The target is the DUF5659 domain-containing protein from unclassified Synechococcales.

Target sequence: MALSDEELLAYASAWGFRCEADALGIMEIYPPRDSEADWKMMQRGDRWVLFAHGEPQLNFYLDDVLKFLKQRRSA

Starting binder: MSEEEREVRDFWKFMLDFLADALSKAEEGKASKEEIDKWLRQLREMESTLKVRKRRASRKFRESYEDMLATLEIARRRLRRARAA

Predicted structure:
Amino acid sequence: MALSDEELLAYASAWGFRCEADALGIMEIYPPRDSEADWKMMQRGDRWVLFAHGEPQLNFYLDDVLKFLKQRRSA
Amino acid sequence: MSEEEREVRDFWKFMLDFLADALSKAEEGKASKEEIDKWLRQLREMESTLKVRKRRASRKFRESYEDMLATLEIARRRLRRARAA
């Protein structure tokens, strides 16, 4: 059961999270536009990194990112 | 920065620093089952604290506590997986 980064981003977008590329083309996932949440996820190699308050804090496996987003999505 | 915003930021940093260290050790095979069990107990204590803080938080910061609880659940699952290996 392999989830690709492309599939992750499709789910994130469908669930209302903002998916953007930075200046270097690195993908980032942000809270929904109307959220006051203070995290983002940034693609780093084969992992995603959770940032809180602008500091990189914790590596997530791709399936961890999906589970986090599924838990935090709007109903 | 308000006092509440500082509390949220400080708990994020505390929790994530703890989780990053614990997960690194556990997933690299550098932790005993007993150490992982201790960390799982600490995660339960953090969960309890977060639930209490979420109840008293202003509406502006409740999402942050929910995000922290979601992160904690991911970490708990990863620690249990590492313990079972």
């Amino acid at each position: 059961m392999a989830l690709s980064d492309e599939e992750l981003l499709a789910y994130a977008s469908a669930w209302g999270f903002r998916c953007e590329a930075d200046a270097l083309g690195i993908m980032e996932i942000y809270p929904p536009r109307d959220s006051e949440a203070d995290w983002k996820m940034m693609q780093r190699g084969d992992r995603w990194v959770l940032f809180a308050h602008g500091e990189p804090q914790l590596n997530f496996y791709l399936d961890d990112v999906l589970k986090f987003l599924k838990q935090r999505r709007s109903a | 920065m308000s006092e509440e915003e500082r509390e949220v930021r400080d708990f994020w940093k505390f929790m994530l620093d703890f989780l990053a260290d614990a997960l690194s050790k556990a997933e690299e095979g550098k932790a005993s089952k007993e150490e992982i069990d201790k960390w799982l107990r600490q995660l339960r204590e953090m969960e309890s604290t977060l639930k209490v803080r979420k109840r008293r938080a202003s509406r502006k910061f409740r999402e942050s506590y929910e995000d922290m609880l979601a992160t904690l659940e991911i970490a708990r699952r990863r620690l249990r997986r590492a313990r079972a290996a």

All structures and effects on binding described here are computed, and none is measured.

## Round 1: L16Q, L19S

On the binder's first helix, L16 packs against target strand residues L50, Q57 and L58, and L19 against target L58. The variant is predicted to bind far worse than the starting design, which remains the running best. It has no reliable pose, probably because polar side chains cover these target leucines poorly.

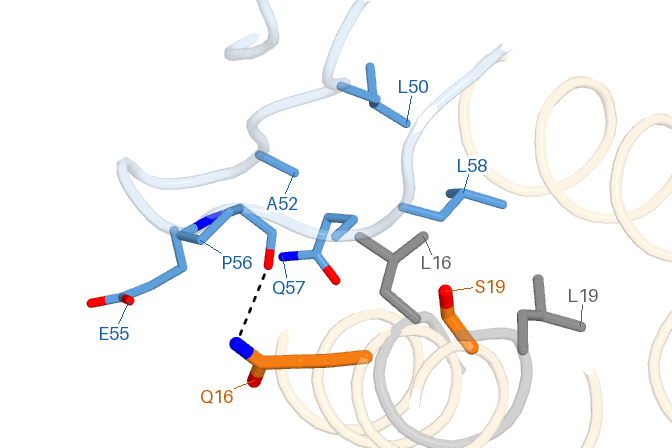
L16Q and L19S near target L50, Q57 and L58, with old side chains gray, new ones orange and target residues blue. Here and below, any dashes link polar atoms that lie close in one sampled model; only those that persist from model to model count as bonds in the text.

## Round 2: L19A, E27W

Binder L19 rests on target L58, while E27 hydrogen-bonds to and packs against target loop residue Y61. The pair is predicted to weaken binding sharply, and placement becomes uncertain. Alanine may be too short to reach the leucine, and tryptophan cannot accept a hydrogen bond as glutamate does.

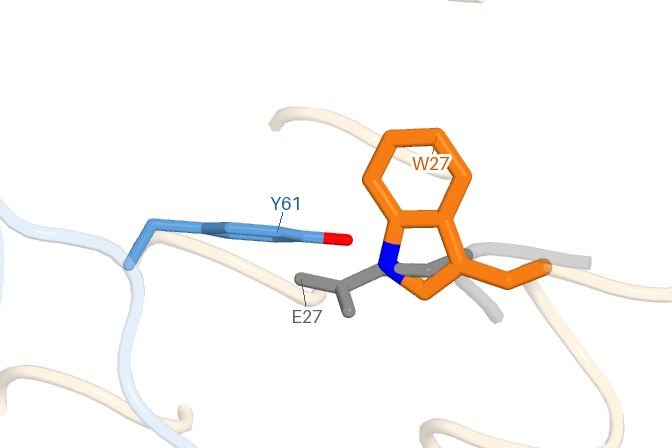
E27W beside target Y61.

## Round 3: L16V, A20E, E66P, R78L

Binder L16 lies on the target's strands, and A20 grazes target Q57 and L58. On helix 3, E66 forms a salt bridge with target R72. R78 forms one with target D64, hydrogen-bonds to the target's N59 backbone and packs on its Y61. This design underperforms badly in silico, with no dependable pose. Proline may disrupt the helix, and neither salt bridge can survive these substitutions.

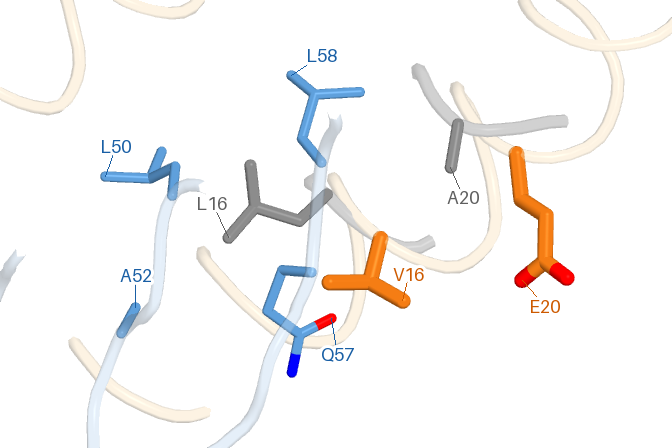
L16V and A20E near target L50, Q57 and L58, with the variant overlaid on the earlier pose.

## Round 4: R9E, L16N

Binder R9 leans on target loop residue H53, and L16 covers target L50 and L58. A much weaker binder is expected. No convincing complex emerges; asparagine likely suits the hydrophobic patch poorly, though the charge reversal may also contribute.

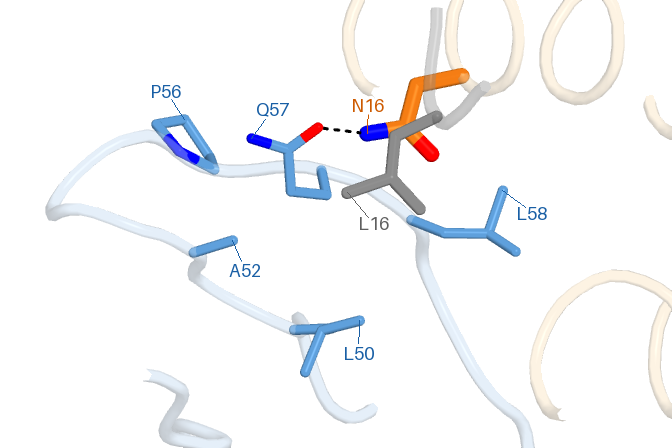
L16N near target L50, Q57 and L58.

## Round 5: K13Y, T71F

Binder K13 only brushes target E55, while T71 packs against target strand residue F60. Predicted binding is far worse, and the pose is unresolved. A rigid phenyl ring may be too bulky at position 71, but the tyrosine could also be responsible.

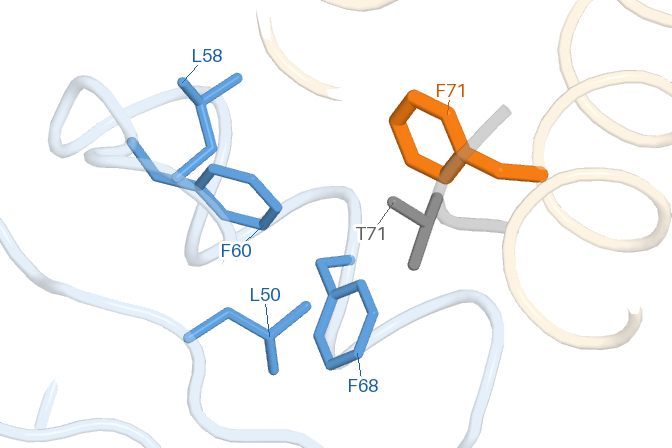
T71F among target L50, L58, F60 and F68.

## Round 6: A70V, E73T, R77D, R78N

These binder positions face the target's helix. A70 packs on target F68, Q71 and R72, E73 grazes target Q71, R77 lies against the like-charged target K67, and R78 engages target N59, Y61 and D64. The variant is predicted to bind worse.

V70 keeps alanine's partners, but T73 and D77 make no lasting contact, and N78 has only a hydrogen bond to target D64. Binder E27 also loses its bond to target Y61. The shorter side chains probably leave this end of the interface too sparse.

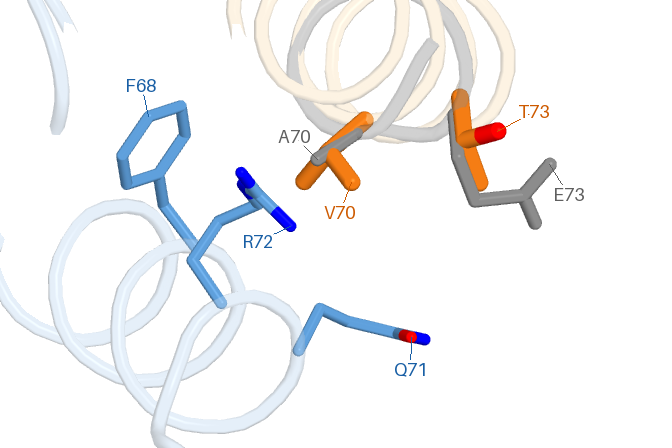
A70V and E73T beside target F68, Q71 and R72.

## Round 7: R9G, L16E, D17E, A70V

Binder R9 touches target H53, L16 covers the strand leucines, D17 skims target Q57, and A70 meets the target's helix. Together the substitutions are predicted to weaken binding greatly. No pose is trustworthy, plausibly because glutamate puts a charge on the hydrophobic patch and glycine loosens the helix.

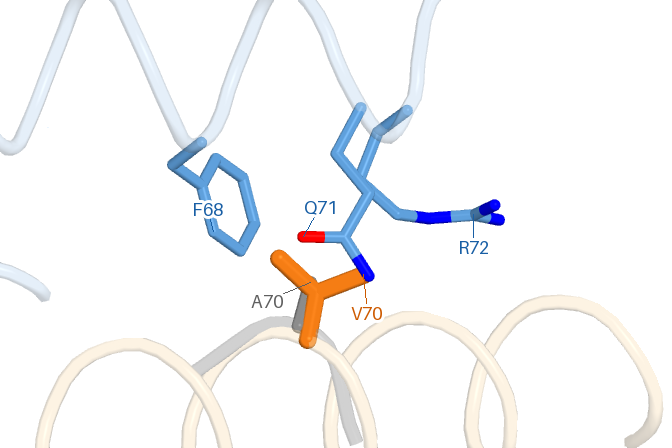
A70V near target F68, Q71 and R72, with the variant overlaid on the earlier pose.

## Round 8: R62H, A70V

Binder R62 has no stable target contact, while A70 sits against target F68, Q71 and R72. This design outperforms the start in silico and becomes the running best, carrying both substitutions forward.

H62 stays off the target, V70 keeps the same partners, and binder K60 leaves target E36. Valine may fill the space against the helix more fully, but the contacts do not explain the gain or separate the two substitutions.

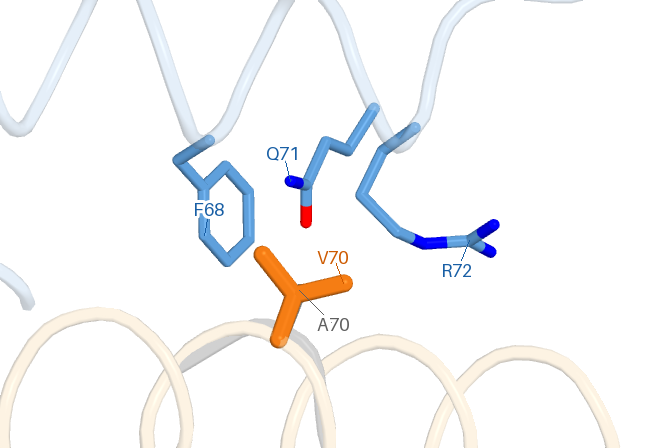
A70V against target F68, Q71 and R72.

## Round 9: E63D, T71I

Binder E63 hydrogen-bonds to target loop residue S35, and T71 touches target F60. The pair is predicted to strengthen binding, and both substitutions enter the running best.

Binder D63 keeps the hydrogen bond and adds a salt bridge to target R72. I71 packs on target L50, F60 and F68. Isoleucine is branched like threonine but wholly nonpolar, so it likely suits this cluster without phenylalanine's bulk. Either substitution could account for the gain, which comes despite binder W12 and S64 losing hydrogen bonds to target D38.

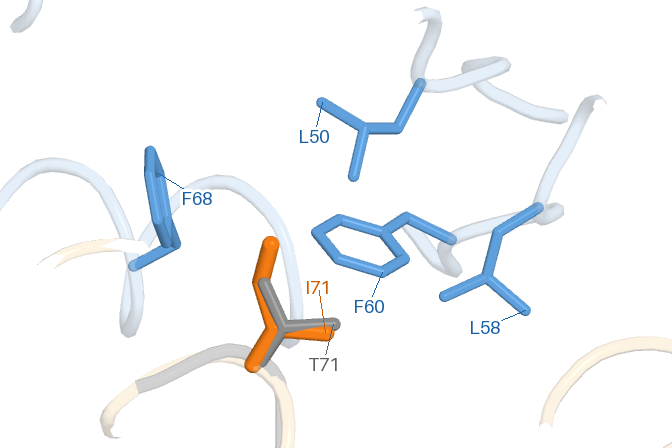
T71I among target L50, L58, F60 and F68.

## Round 10: K13A, E73Q, R77Q, R78I

In the running best, K13 packs on target P56, E73 forms a salt bridge with target K67, and R77 sits near that same lysine. R78 holds target N59, Y61 and D64. The variant is expected to be a far weaker binder.

A13 and Q73 barely reach the target. I78 packs on target F60 and D64 without arginine's polar bonds, and binder E27 leaves target Y61. These losses apparently outweigh a new hydrogen bond from Q77 to target K67 and a salt bridge from binder R81 to target D64.

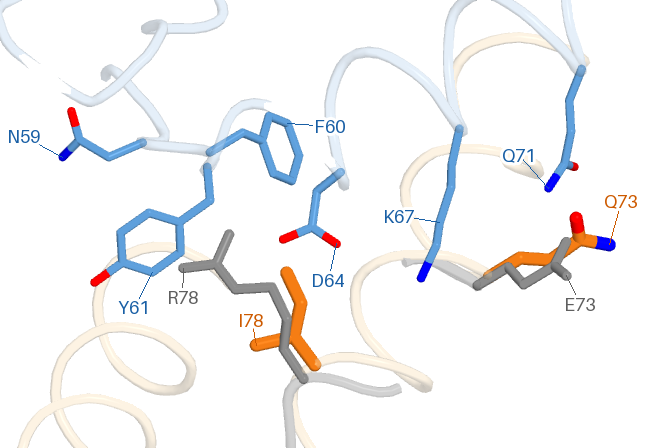
R78I and E73Q near target N59, F60, Y61, D64, K67 and Q71.

## Round 11: S64T, D67N

Binder S64 grazes target A37. D67 hydrogen-bonds to target W39, packs on target F68 and forms a salt bridge with target R72. In silico the pair underperforms heavily, leaving no credible pose. Asparagine keeps aspartate's shape without its charge, so the salt bridge may matter, although threonine's part is unknown.

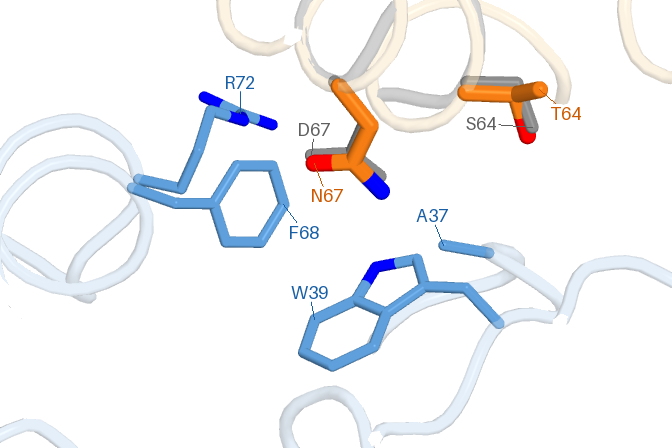
D67N and S64T near target A37, W39, F68 and R72, with the variant overlaid on the earlier pose.

## Round 12: K13N, D17S, L19I, K38G

Binder K13 and D17 both pack on target P56, L19 touches target L58, and K38, on helix 2, has no steady target partner. The design is predicted to bind better, and all four substitutions join the running best.

N13 hydrogen-bonds to target Q57, which S17 just brushes. I19 stays on target L58, and G38 remains off the interface. Binder W12 gains target W39 and L16 regains target Q57, while I71 loses target F60. The shorter side chains may let helix 1 settle more closely on the strands, but no single substitution can be credited.

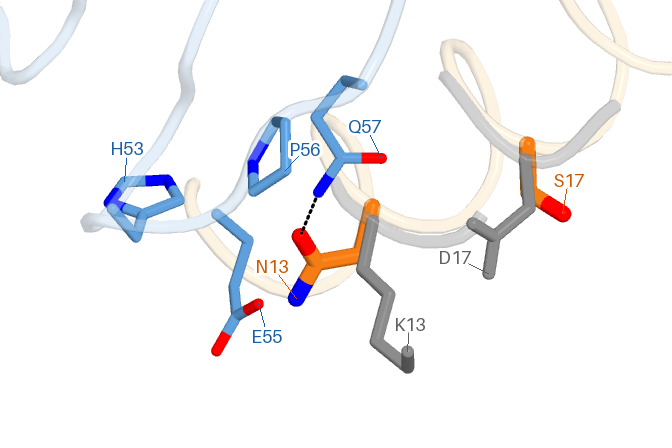
K13N and D17S near target H53, E55, P56 and Q57.

## Round 13: R9D, A20Y, D63Q, R81H

Binder R9 packs on target H53, and A20 skims target Q57 and L58. Binder D63 links target S35 and R72, while R81 forms a salt bridge with the target's own D63. Binding is predicted to be much worse, with no well-defined pose. Two salt bridges lose their charged binder partner, and tyrosine may crowd the strand.

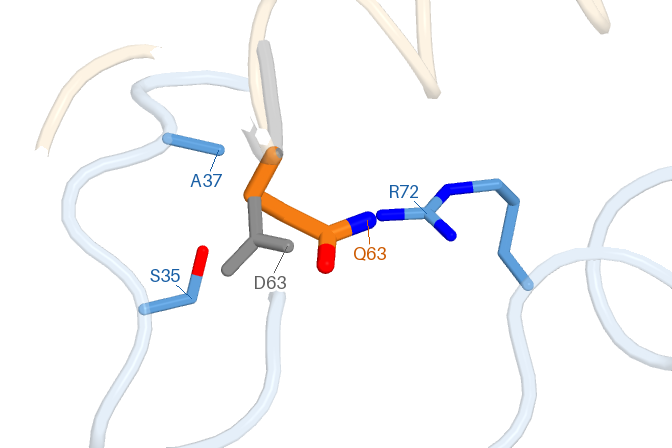
D63Q near target S35, A37 and R72, with the variant overlaid on the earlier pose.

## Round 14: E66W, I74M, R77D, R78I

Binder E66 packs on target R72, and I74 on target F60, D64, K67 and F68. R77 now forms salt bridges with target D63 and D64, and R78 also pairs with target D64. The substitutions are predicted to weaken binding severely.

W66 and M74 keep most of the packing, but D77 makes no stable contact, I78 scarcely reaches target D64, and binder R81 loses its salt bridge. Replacing two arginines with an acid and a hydrocarbon probably leaves the target's acidic pair poorly matched.

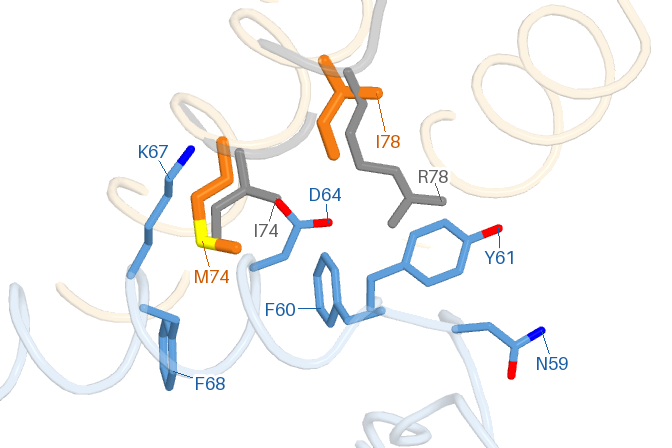
I74M and R78I near target N59, F60, Y61, D64, K67 and F68.

## Round 15: D67L, V70D

Binder D67 engages target W39, F68 and R72, and V70 packs on the target's helix one turn along. The result is expected to be a much weaker binder, and it cannot be placed reliably. The swap likely mismatches both sites: leucine cannot form the polar bonds, and aspartate brings charge against target F68.

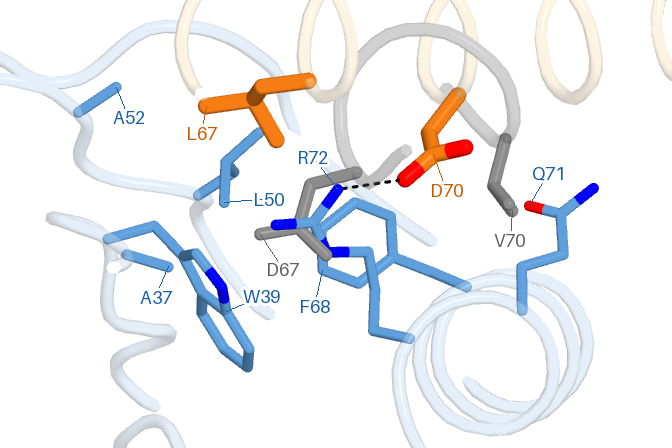
D67L and V70D near target W39, F68, Q71 and R72.

## Round 16: L16F, S64N, E66A, R78P

Binder L16 packs on target L50 and Q57, S64 grazes target A37, E66 rests on target R72, and R78 holds target N59, Y61 and D64. The variant falls far below the running best in silico and has no secure pose. Proline removes arginine's bonds and may distort the helix, while phenylalanine may not fit leucine's space.

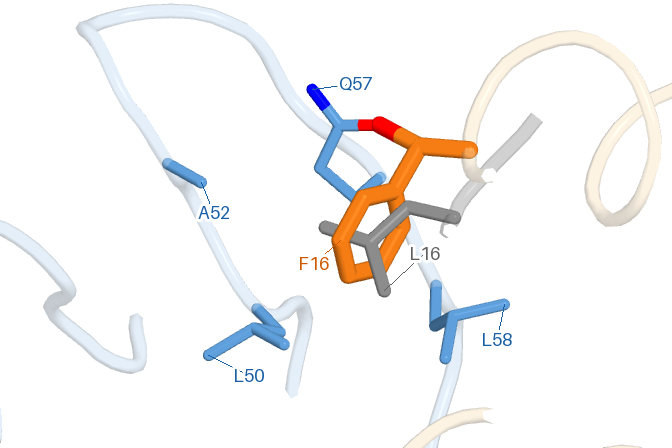
L16F near target L50, A52, Q57 and L58.

## Round 17: I19M, D67K

Binder I19 touches target L58, and D67 bonds to target W39 and R72. The pair is predicted to bind far worse, with the pose in doubt. Lysine would repel the arginine that aspartate attracts, a likelier cause than the milder change to methionine.

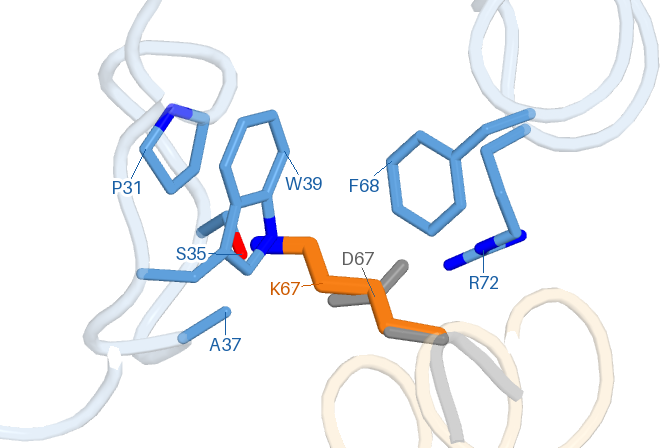
D67K near target W39, F68 and R72, with the variant overlaid on the earlier pose.

## Round 18: N13A, R78Y

Binder N13 hydrogen-bonds to target Q57, and R78 engages target N59, Y61 and D64. This design underperforms by a wide margin in silico.

A13 loses contact. Y78 packs on target F60 and D64 and hydrogen-bonds to that aspartate and the target's Y61 backbone, but cannot form a salt bridge. Binder E27 and D63 also lose their bonds to target Y61 and S35. The new packing apparently fails to offset these polar losses.

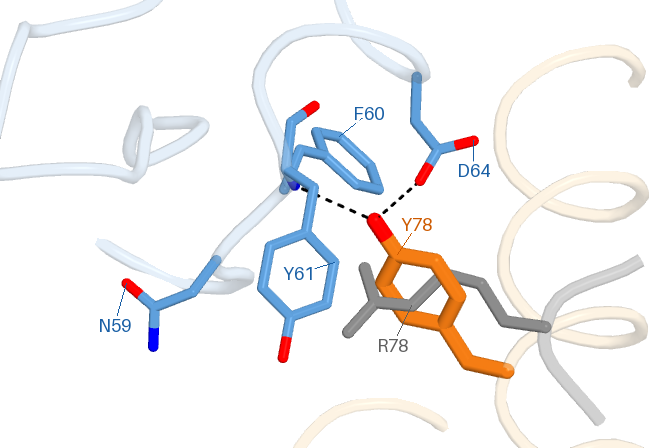
R78Y near target N59, F60, Y61 and D64.

## What the predictions favor

The best design comes from round 12 and carries K13N, D17S, L19I, K38G, R62H, E63D, A70V and T71I. It is predicted to bind far better than the start, with a confidently modelled interface.

Final binder: MSEEEREVRDFWNFMLSFIADALSKAEEGKASKEEIDGWLRQLREMESTLKVRKRRASRKFHDSYEDMLVILEIARRRLRRARAA

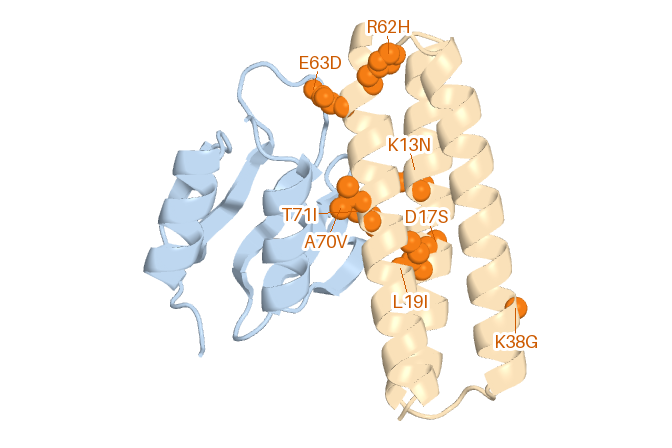
The final complex, with the target pale blue, the binder pale orange and side chains that differ from the start as orange spheres.

Substitutions were always made in groups, so preferences at single positions are inferences.

On binder helix 1, the predictions favor hydrophobic cover for the target's strands: W12 on target W39, A52 and H53, leucine at 16 on target L50, and leucine or isoleucine at 19 on target L58. Around them, N13 and E27 supply hydrogen bonds to target Q57 and Y61.

On helix 3, they favor branched nonpolar residues, V70, I71 and I74, around target F68. Charges flank this core. Aspartates at binder 63 and 67 pair with target R72 and hydrogen-bond to target S35 and W39, respectively, while E73 pairs with target K67. Arginines at 77, 78 and 81 meet target D63 and D64.

Every design that replaces binder L16, D67 or R78 is predicted to bind worse. The predictions also argue against small residues at 19, charge at 70, an aromatic ring at 71 and proline within helix 3.